# Nanobody variants against a WXG100 family protein

The target was a bacterial WXG100 family type VII secretion target.

Target sequence: MAKASVDPAELRHFARDLTRFNSDLEALMAGLQSRLKELERTWTDQEQKRFAQEFELTVKTLRRFLDSSAQHATFLAKKARHIEDYLQQR

Starting nanobody, numbered sequentially along its chain, as is the target: QWQLVESGGGLVQAGGSLRLSCTASGFTISTKLVGWYRQTAGNEREWVAFITRGGSTVYADSVKGRFTISRDNAKNTVYLQMNSLKPEDTAVYYCATQPPGSFDPDSWGQGTPVTVSS

Predicted starting complex, target first:
């Protein structure tokens, strides 16, 4: 029976990449929302209301993605640790 | 008992530097997206900088290159290092955290005033 073929170092590397990606995306989303709030100080017509509603839905979707992606990064790091523990018990 | 406390404000000459501190008690600051905001009299608060749970940062255009947000998890504190200060940076500075599922602040500190003289 084949054992796990994945290198735990590769799993850790991807988990770090995903964690960095999630963090950068969160920063960009926060900045964009703040810039929209600044724009809304002078943009107050019906088109602004429609845009803001659509943008709010987009932000909610991206937040759900970030929550799920953080769980994936944690899972990958945990899996790498389990493989390393198994390999060290010889 | 959940609190944010700003400190480090004061009077400084244009071109000078200040470091603001935002210390959390009752919760772990690294579990939250934390931002610095500022407010002048008669205006709404404007954002200055954010630091994410993972340590990524983003800055308003008016402060980019001059201000640096950072976090010390051991001290449960977020900092705003403000360099090359201008009179237009004069404001009350606040830190705030965001709730899950939102980028709108849900908790604010009391504010620390900064005055930049010309």
């Amino acid at each position: 029976m084949a054992k796990a073929s994945v290198d735990p170092a590769e799993l850790r590397h991807f988990a770090r990449d995903l964690t960095r990606f999630n963090s950068d995306l969160e920063a960009l989303m926060a900045g964009l929302q703040s810039r929209l709030k600044e724009l809304e100080r002078t943009w107050t017509d019906q088109e602004q209301k429609r845009f803001a509603q659509e943008f709010e839905l987009t932000v909610k979707t991206l937040r759900r993605f970030l929550d799920s992606s953080a769980q994936h990064a944690t899972f990958l790091a945990k899996k790498a640790r389990h493989i390393e523990d198994y390999l060290q018990q010889r | 008992q959940w609190q944010l406390v700003e400190s480090g404000g004061g009077l400084v000459q244009a071109g000078g530097s200040l470091r603001l501190s935002c210390t959390a008690s009752g919760f772990t600051i690294s579990t939250k997206l934390v931002g610095w905001y500022r407010q002048t009299a008669g205006n709404e608060r404007e954002w200055v900088a954010f630091i994410t749970r993972g340590g990524s940062t983003v800055y308003a255009d008016s402060v980019k290159g001059r201000f640096t947000i950072s976090r010390d998890n051991a001290k449960n504190t977020v900092y705003l290092q403000m360099n090359s200060l201008k009179p237009e940076d004069t404001a009350v500075y606040y830190c705030a955290t965001q709730p899950p599922g939102s980028f709108d602040p849900d908790s604010w500190g009391q504010g620390t005033p900064v005055t930049v003289s010309s």

Every structure and outcome here was predicted by computer, and none was measured.

## The CDR3 aromatic and the CDR2 turn

We began in the nanobody's CDR3 loop with F103W, which ranked about level with the starting design. The phenylalanine had rested against the target's M29, A30, Q33, V59 and R63. Tryptophan kept those neighbours, and its larger ring also reached the target's E26. That extra reach brought no clear advantage, so the starting design remained the incumbent, the best design so far and the basis for the next candidate.

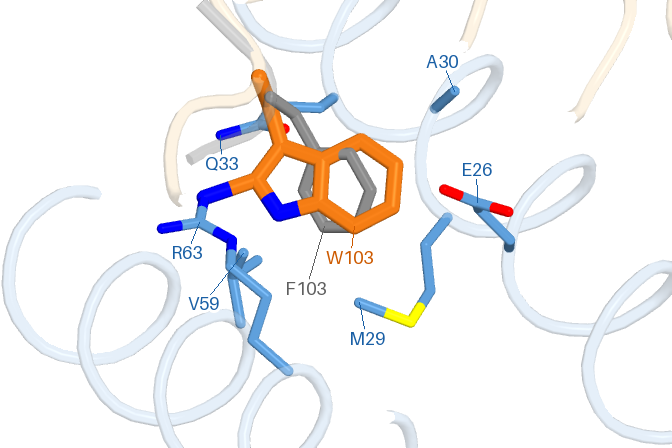
F103W is shown with the old side chain in gray, the new one in orange, and target residues E26, M29, A30, Q33, V59 and R63 in blue. Dashes in these pictures mark polar contacts in a single prediction; the text goes by what most predictions agree on, which may be fewer bonds.

The next candidate carried G54L in CDR2, and the modelled interaction was essentially unchanged. Glycine had only grazed the target's S23. Leucine settled against it, but the nanobody's S56 lost its backbone hydrogen bond to that same serine. The new packing and the lost bond may have cancelled out, and the leucine was not kept.

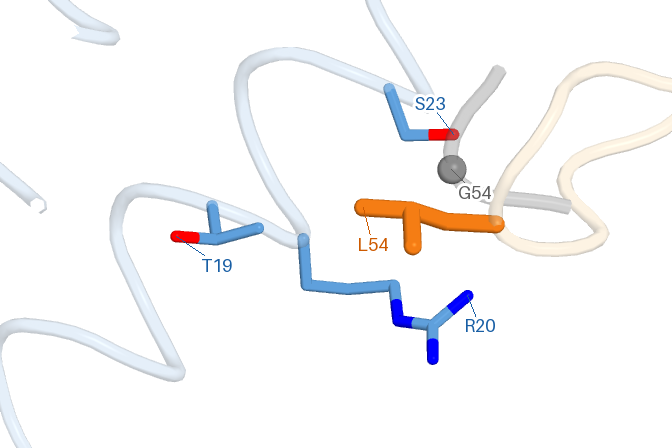
G54L is shown beside target residues T19, R20 and S23.

Threonine at the same position, G54T, scored far below the incumbent. Where glycine had sat lightly against the target's S23, there was now no reliable placement of the nanobody to inspect. Glycine allows backbone angles that are difficult for residues branched at the beta carbon, so threonine may have strained the turn in a way that leucine did not.

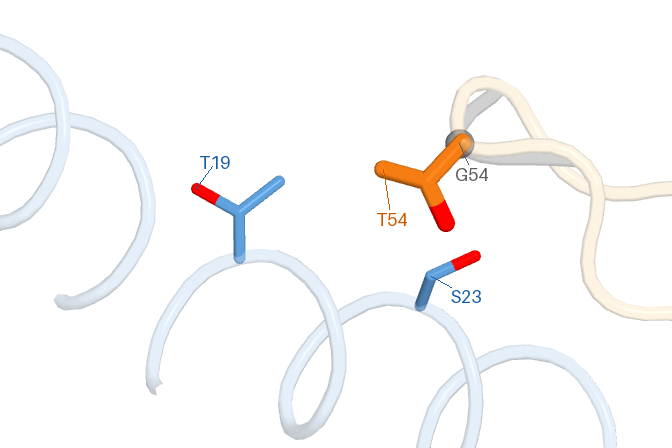
G54T is overlaid on the earlier design's pose, near target residues T19 and S23.

Nearby in CDR2, T52L brought a large predicted loss. The threonine had hydrogen-bonded to the target's S23 while fitting against E26 and A27 on the same helix. With leucine, the prediction did not settle on a trustworthy complex. Leucine is larger and has no hydroxyl, so crowding and the missing hydrogen bond were both plausible causes.

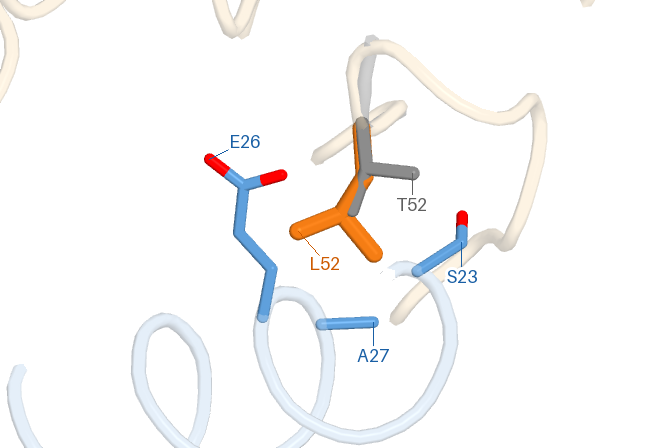
T52L is superimposed on the earlier design's pose, with target residues S23, E26 and A27.

## The middle of CDR3

Back in CDR3, G101L made the modelled interaction stronger. Glycine had offered only a glancing contact with the target's R63. Leucine lay against the target's M29, L62, R63 and L66, and its backbone formed hydrogen bonds to the target's Q33 and R63.

Consider the chemistry of that patch. A methionine, leucines and the hydrocarbon stem of an arginine make a largely nonpolar surface spanning the target's helices. Leucine probably helped by covering it, and perhaps also by holding the loop where its backbone could find polar partners. This candidate became the incumbent.

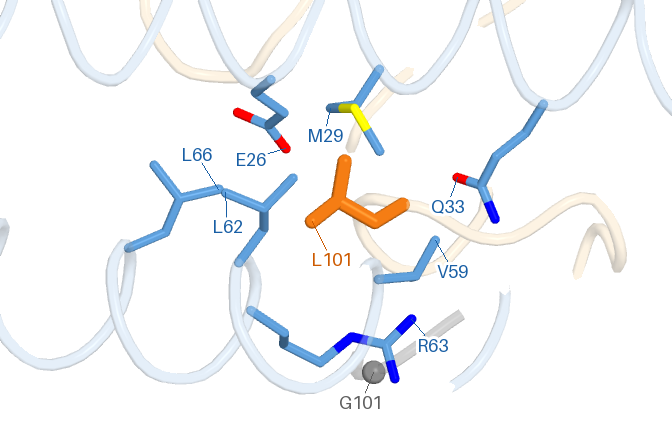
G101L is shown with the old binder laid onto the new pose, among target residues including M29, Q33, L62, R63 and L66.

With L101 in place, the neighbouring replacement P100Q ranked lower. Proline had touched the target's E26 and accepted a backbone hydrogen bond from its R63. Glutamine preserved both and added packing against R63, so the local contacts did not explain the loss. Proline's ring may have been keeping the loop in shape. The nanobody's framework residue E46 also came close to the target's E38, a potentially repulsive pairing of negative charges. Proline stayed.

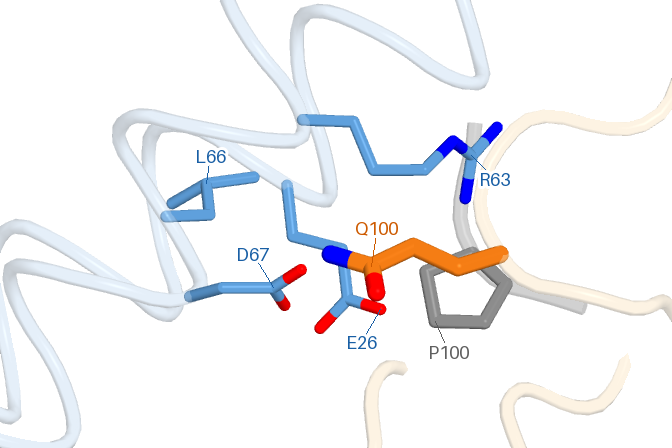
P100Q is shown with target residues E26, R63, L66 and D67.

## CDR2 along the target helix

In the CDR2 turn, G54V made the modelled interaction much weaker. Glycine had brushed the target's S23, and valine managed only marginal contact with that residue and T19. Meanwhile, the nanobody's L33 came away from the target's E26, and the nanobody's S56 lost its backbone hydrogen bond to S23. Valine is beta-branched like threonine, which supported the idea that this shape disturbed the turn and its surroundings.

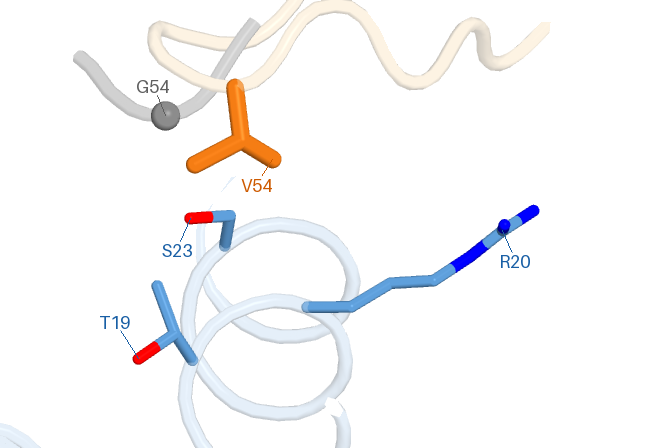
G54V is shown near target residues T19, R20 and S23.

The candidate with S56M ranked far lower than the incumbent. This CDR2 serine had nestled against the target's S23, hydrogen-bonding to it through both side chain and backbone. It had also bonded to the side chain and backbone of the target's D24. Methionine gave no dependable model of the complex. Its long, nonpolar side chain cannot stand in for a hydroxyl, so it probably broke up this close polar network.

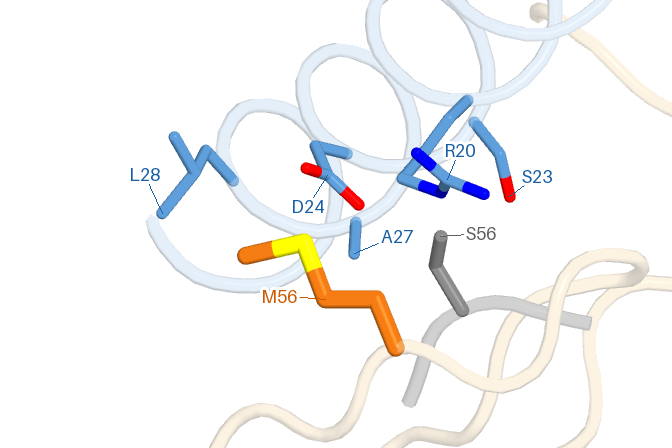
S56M is shown with target residues R20, S23, D24, A27 and L28.

An aromatic ring at position 54, G54F, produced a large predicted loss. Glycine's faint contact with the target's S23 could not be compared with anything, because the new binding arrangement was too uncertain. Phenylalanine is not beta-branched, so branching could not be the whole story here. Its broad, rigid ring may have been harder to accommodate than leucine, although leucine had been tried before CDR3 changed.

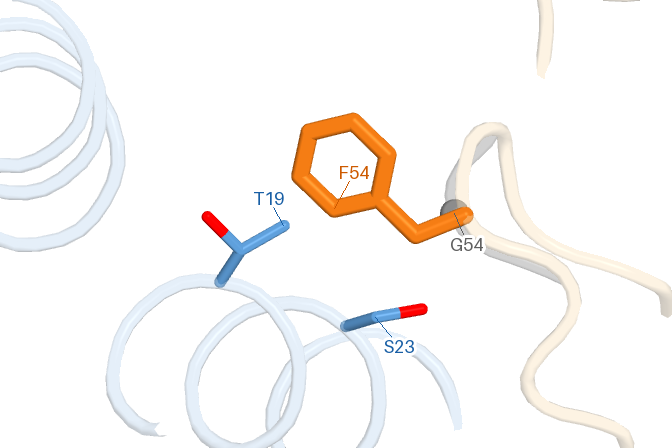
G54F is overlaid on the earlier design's pose, beside target residues T19 and S23.

Then came S56R, which scored far below the incumbent. On paper, arginine could have paired with the target's acidic D24, but no convincing complex emerged. Serine had made its hydrogen bonds to the target's S23 and D24 at very short range, whereas arginine carries its polar group at the end of a long chain. Taken with methionine, this suggested that the site needed a small side chain, and that complementary charge was no substitute.

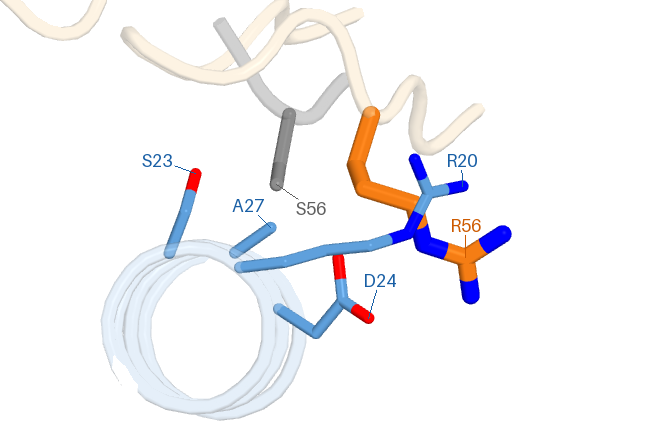
S56R is shown with target residues R20, S23, D24 and A27.

With R53Y, also in CDR2, the modelled interaction became much weaker. Arginine had formed a salt bridge with the target's E26. Tyrosine still lay against that glutamate, but it had no positive charge to offer, and the backbone hydrogen bond from the nanobody's S56 to the target's S23 disappeared too. The charge pair seemed to matter in its own right, and it may also have helped position the loop. Arginine was retained.

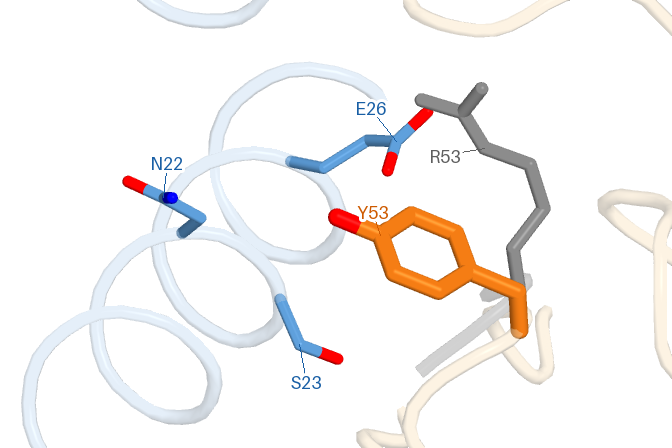
R53Y is shown beside target residues N22, S23 and E26.

## The CDR3 aromatic alongside L101

F103W was then made in the incumbent carrying L101, and it ranked higher. In this background the phenylalanine already occupied a different site, against the target's Q33, S34 and K37. Tryptophan there contacted the target's Q33, L36, K37 and F55. It also made a backbone hydrogen bond to K37 and a side-chain hydrogen bond to the target's E56.

Why had the same replacement been neutral earlier? L101 now covered the target's M29 and R63, where the phenylalanine had first rested, and the ring had shifted. Its new surroundings apparently suited an indole, which offers a wide face for packing and an NH group that phenylalanine lacks. W103 joined L101 in the incumbent.

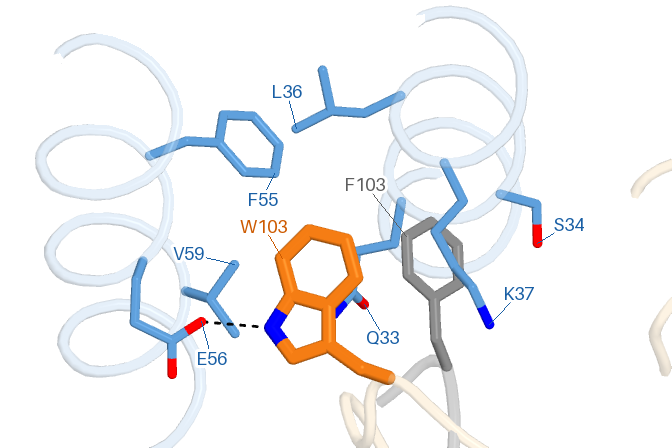
F103W is shown among target residues Q33, S34, L36, K37, F55, E56 and V59.

## The CDR2 strand and turn

At the nanobody's other glycine in the CDR2 turn, G55N left the ranking about where it was. Both glycine and asparagine merely skimmed the target's S23. The position seemed to lie at the rim of the interface, where the amide found no partner, and the replacement was not carried forward.

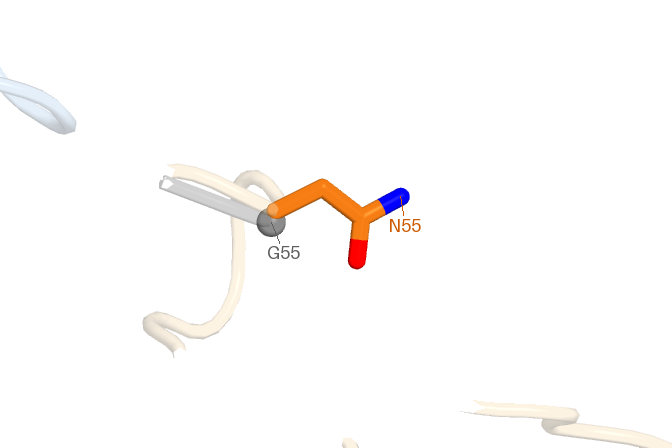
G55N is shown with no target residue close enough to be drawn.

For T52R, the predicted loss was large. Threonine had supplied a hydrogen bond to the target's S23 and a close fit against its E26 and A27, while the arginine candidate could not be placed with any certainty. Having that glutamate nearby evidently did not make up for the change. As with leucine, the likeliest difficulty was a larger side chain in a confined space.

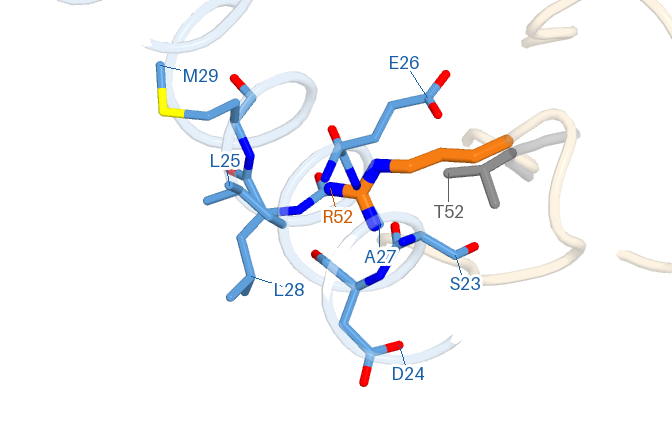
T52R is laid onto the earlier design's pose, along target residues S23 through M29.

Adding a hydroxyl to the ring at the start of CDR2, F50Y, sent the candidate far lower in the ranking. Tyrosine kept phenylalanine's contact with the target's A30 and even gained a hydrogen bond to its S34. The losses appeared over in CDR3. The nanobody's P100 left the target's E26, and L101 lost both its packing against the target's M29 and its backbone hydrogen bond to Q33. Making room for the hydroxyl may have shifted how the nanobody sat, costing more than the new bond returned.

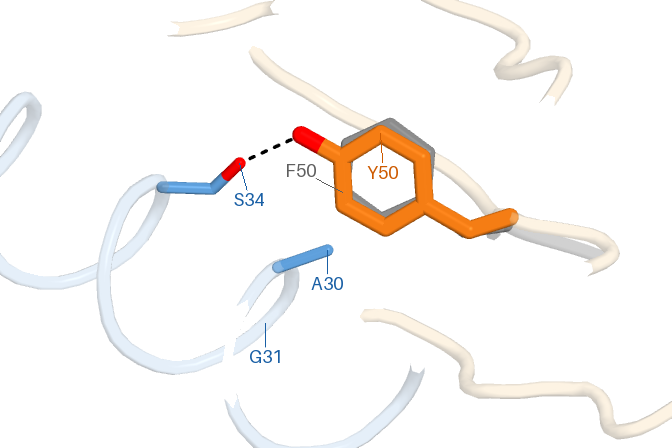
F50Y is shown with target residues A30, G31 and S34.

Removing a methyl group with T52S gave a predicted gain. Serine kept the hydrogen bond to the target's S23 and added one to that residue's backbone, while its packing moved from the target's E26 and A27 to S23 and E26. Elsewhere, the nanobody's W47 gained a hydrogen bond to the target's E38, F50 gained contact with the target's G31, and the backbone of R53 bonded to the target's E26. The nanobody's V58 gave up its contact with G31.

A reasonable reading was that the smaller side chain let CDR2 sit more snugly on the helix while preserving the hydroxyl. S52 was carried into the new incumbent.

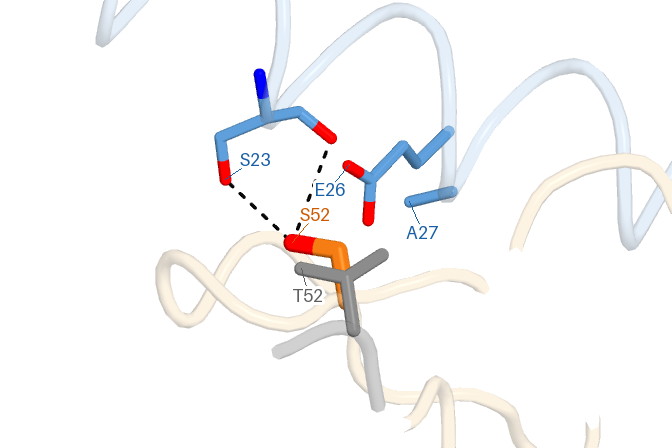
T52S is shown beside target residues S23, E26 and A27.

On that background, G55H scored about the same as the incumbent. Histidine, like glycine, hardly reached the target's S23. The nanobody's neighbouring G54 picked up a backbone hydrogen bond to that serine, without any evident benefit. This agreed with the asparagine result in suggesting a tolerant, peripheral position, and glycine remained.

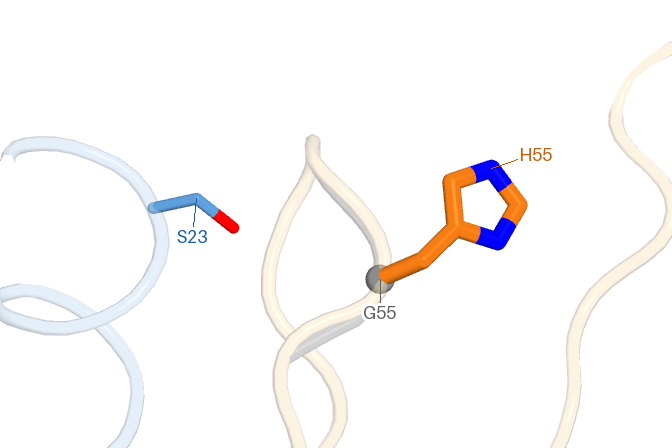
G55H is shown near target residue S23.

Lysine at position 52, S52K, ranked far lower. Serine had been tucked against the target's S23 and E26, with hydrogen bonds to the former, and the lysine candidate yielded no credible bound arrangement. Leucine, arginine and lysine differ in chemistry, but all are longer than serine or threonine and all lack a hydroxyl. Either feature could have accounted for their shared outcome.

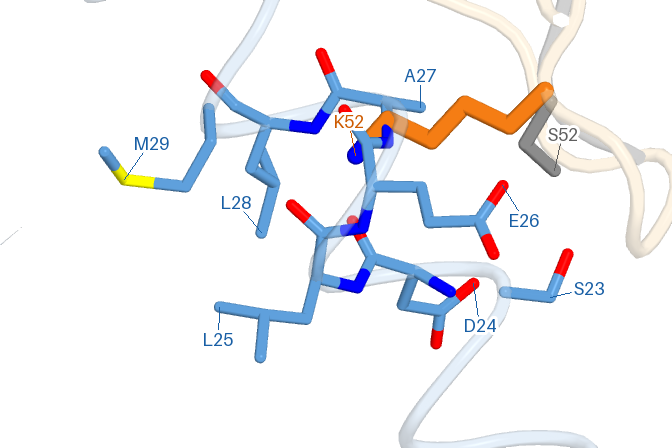
S52K is superimposed on the earlier design's pose, along target residues S23 through M29.

## The interface as a whole

The best design overall combined T52S, G101L and F103W. It ranked far higher than the starting nanobody, and its interface was predicted with confidence.

Final sequence: QWQLVESGGGLVQAGGSLRLSCTASGFTISTKLVGWYRQTAGNEREWVAFISRGGSTVYADSVKGRFTISRDNAKNTVYLQMNSLKPEDTAVYYCATQPPLSWDPDSWGQGTPVTVSS

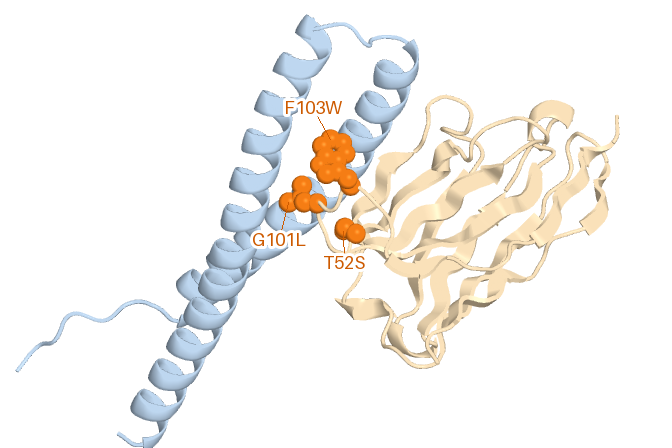
The whole final complex is shown with the target in pale blue, the nanobody in pale orange, and the side chains that differ from the start as orange spheres.

So what did this target want from a binder? In CDR3, the predictions favored leucine at 101, covering the nonpolar patch around the target's M29, L62 and L66. With that leucine present, they favored tryptophan at 103, lying against the target's Q33, K37 and F55 and hydrogen-bonding to its E56. Proline was preferred to glutamine at 100, possibly for its stiffness.

In CDR2, the predictions favored small hydroxyl-bearing side chains, with serine at 52 bonding to the target's S23 and serine at 56 to both S23 and D24. They also favored a positive arginine at 53, opposite the target's E26, and a plain phenyl ring at 50, over the target's small A30 and G31.

Other nanobody residues completed the modelled interface, although none was varied and their importance went untested. L33, W47 and V58 lay along the target helix, with W47 also bonding to the target's E38. The acidic E44, D61 and D104 formed salt bridges with the target's R41, R35 and K37, respectively.

The CDR2 turn offered little to gain, since asparagine or histidine at 55 and leucine at 54 were merely tolerated. What the predictions argued against was a long side chain at 52 or 56, a beta-branched residue or phenylalanine at 54, and tyrosine at either 50 or 53.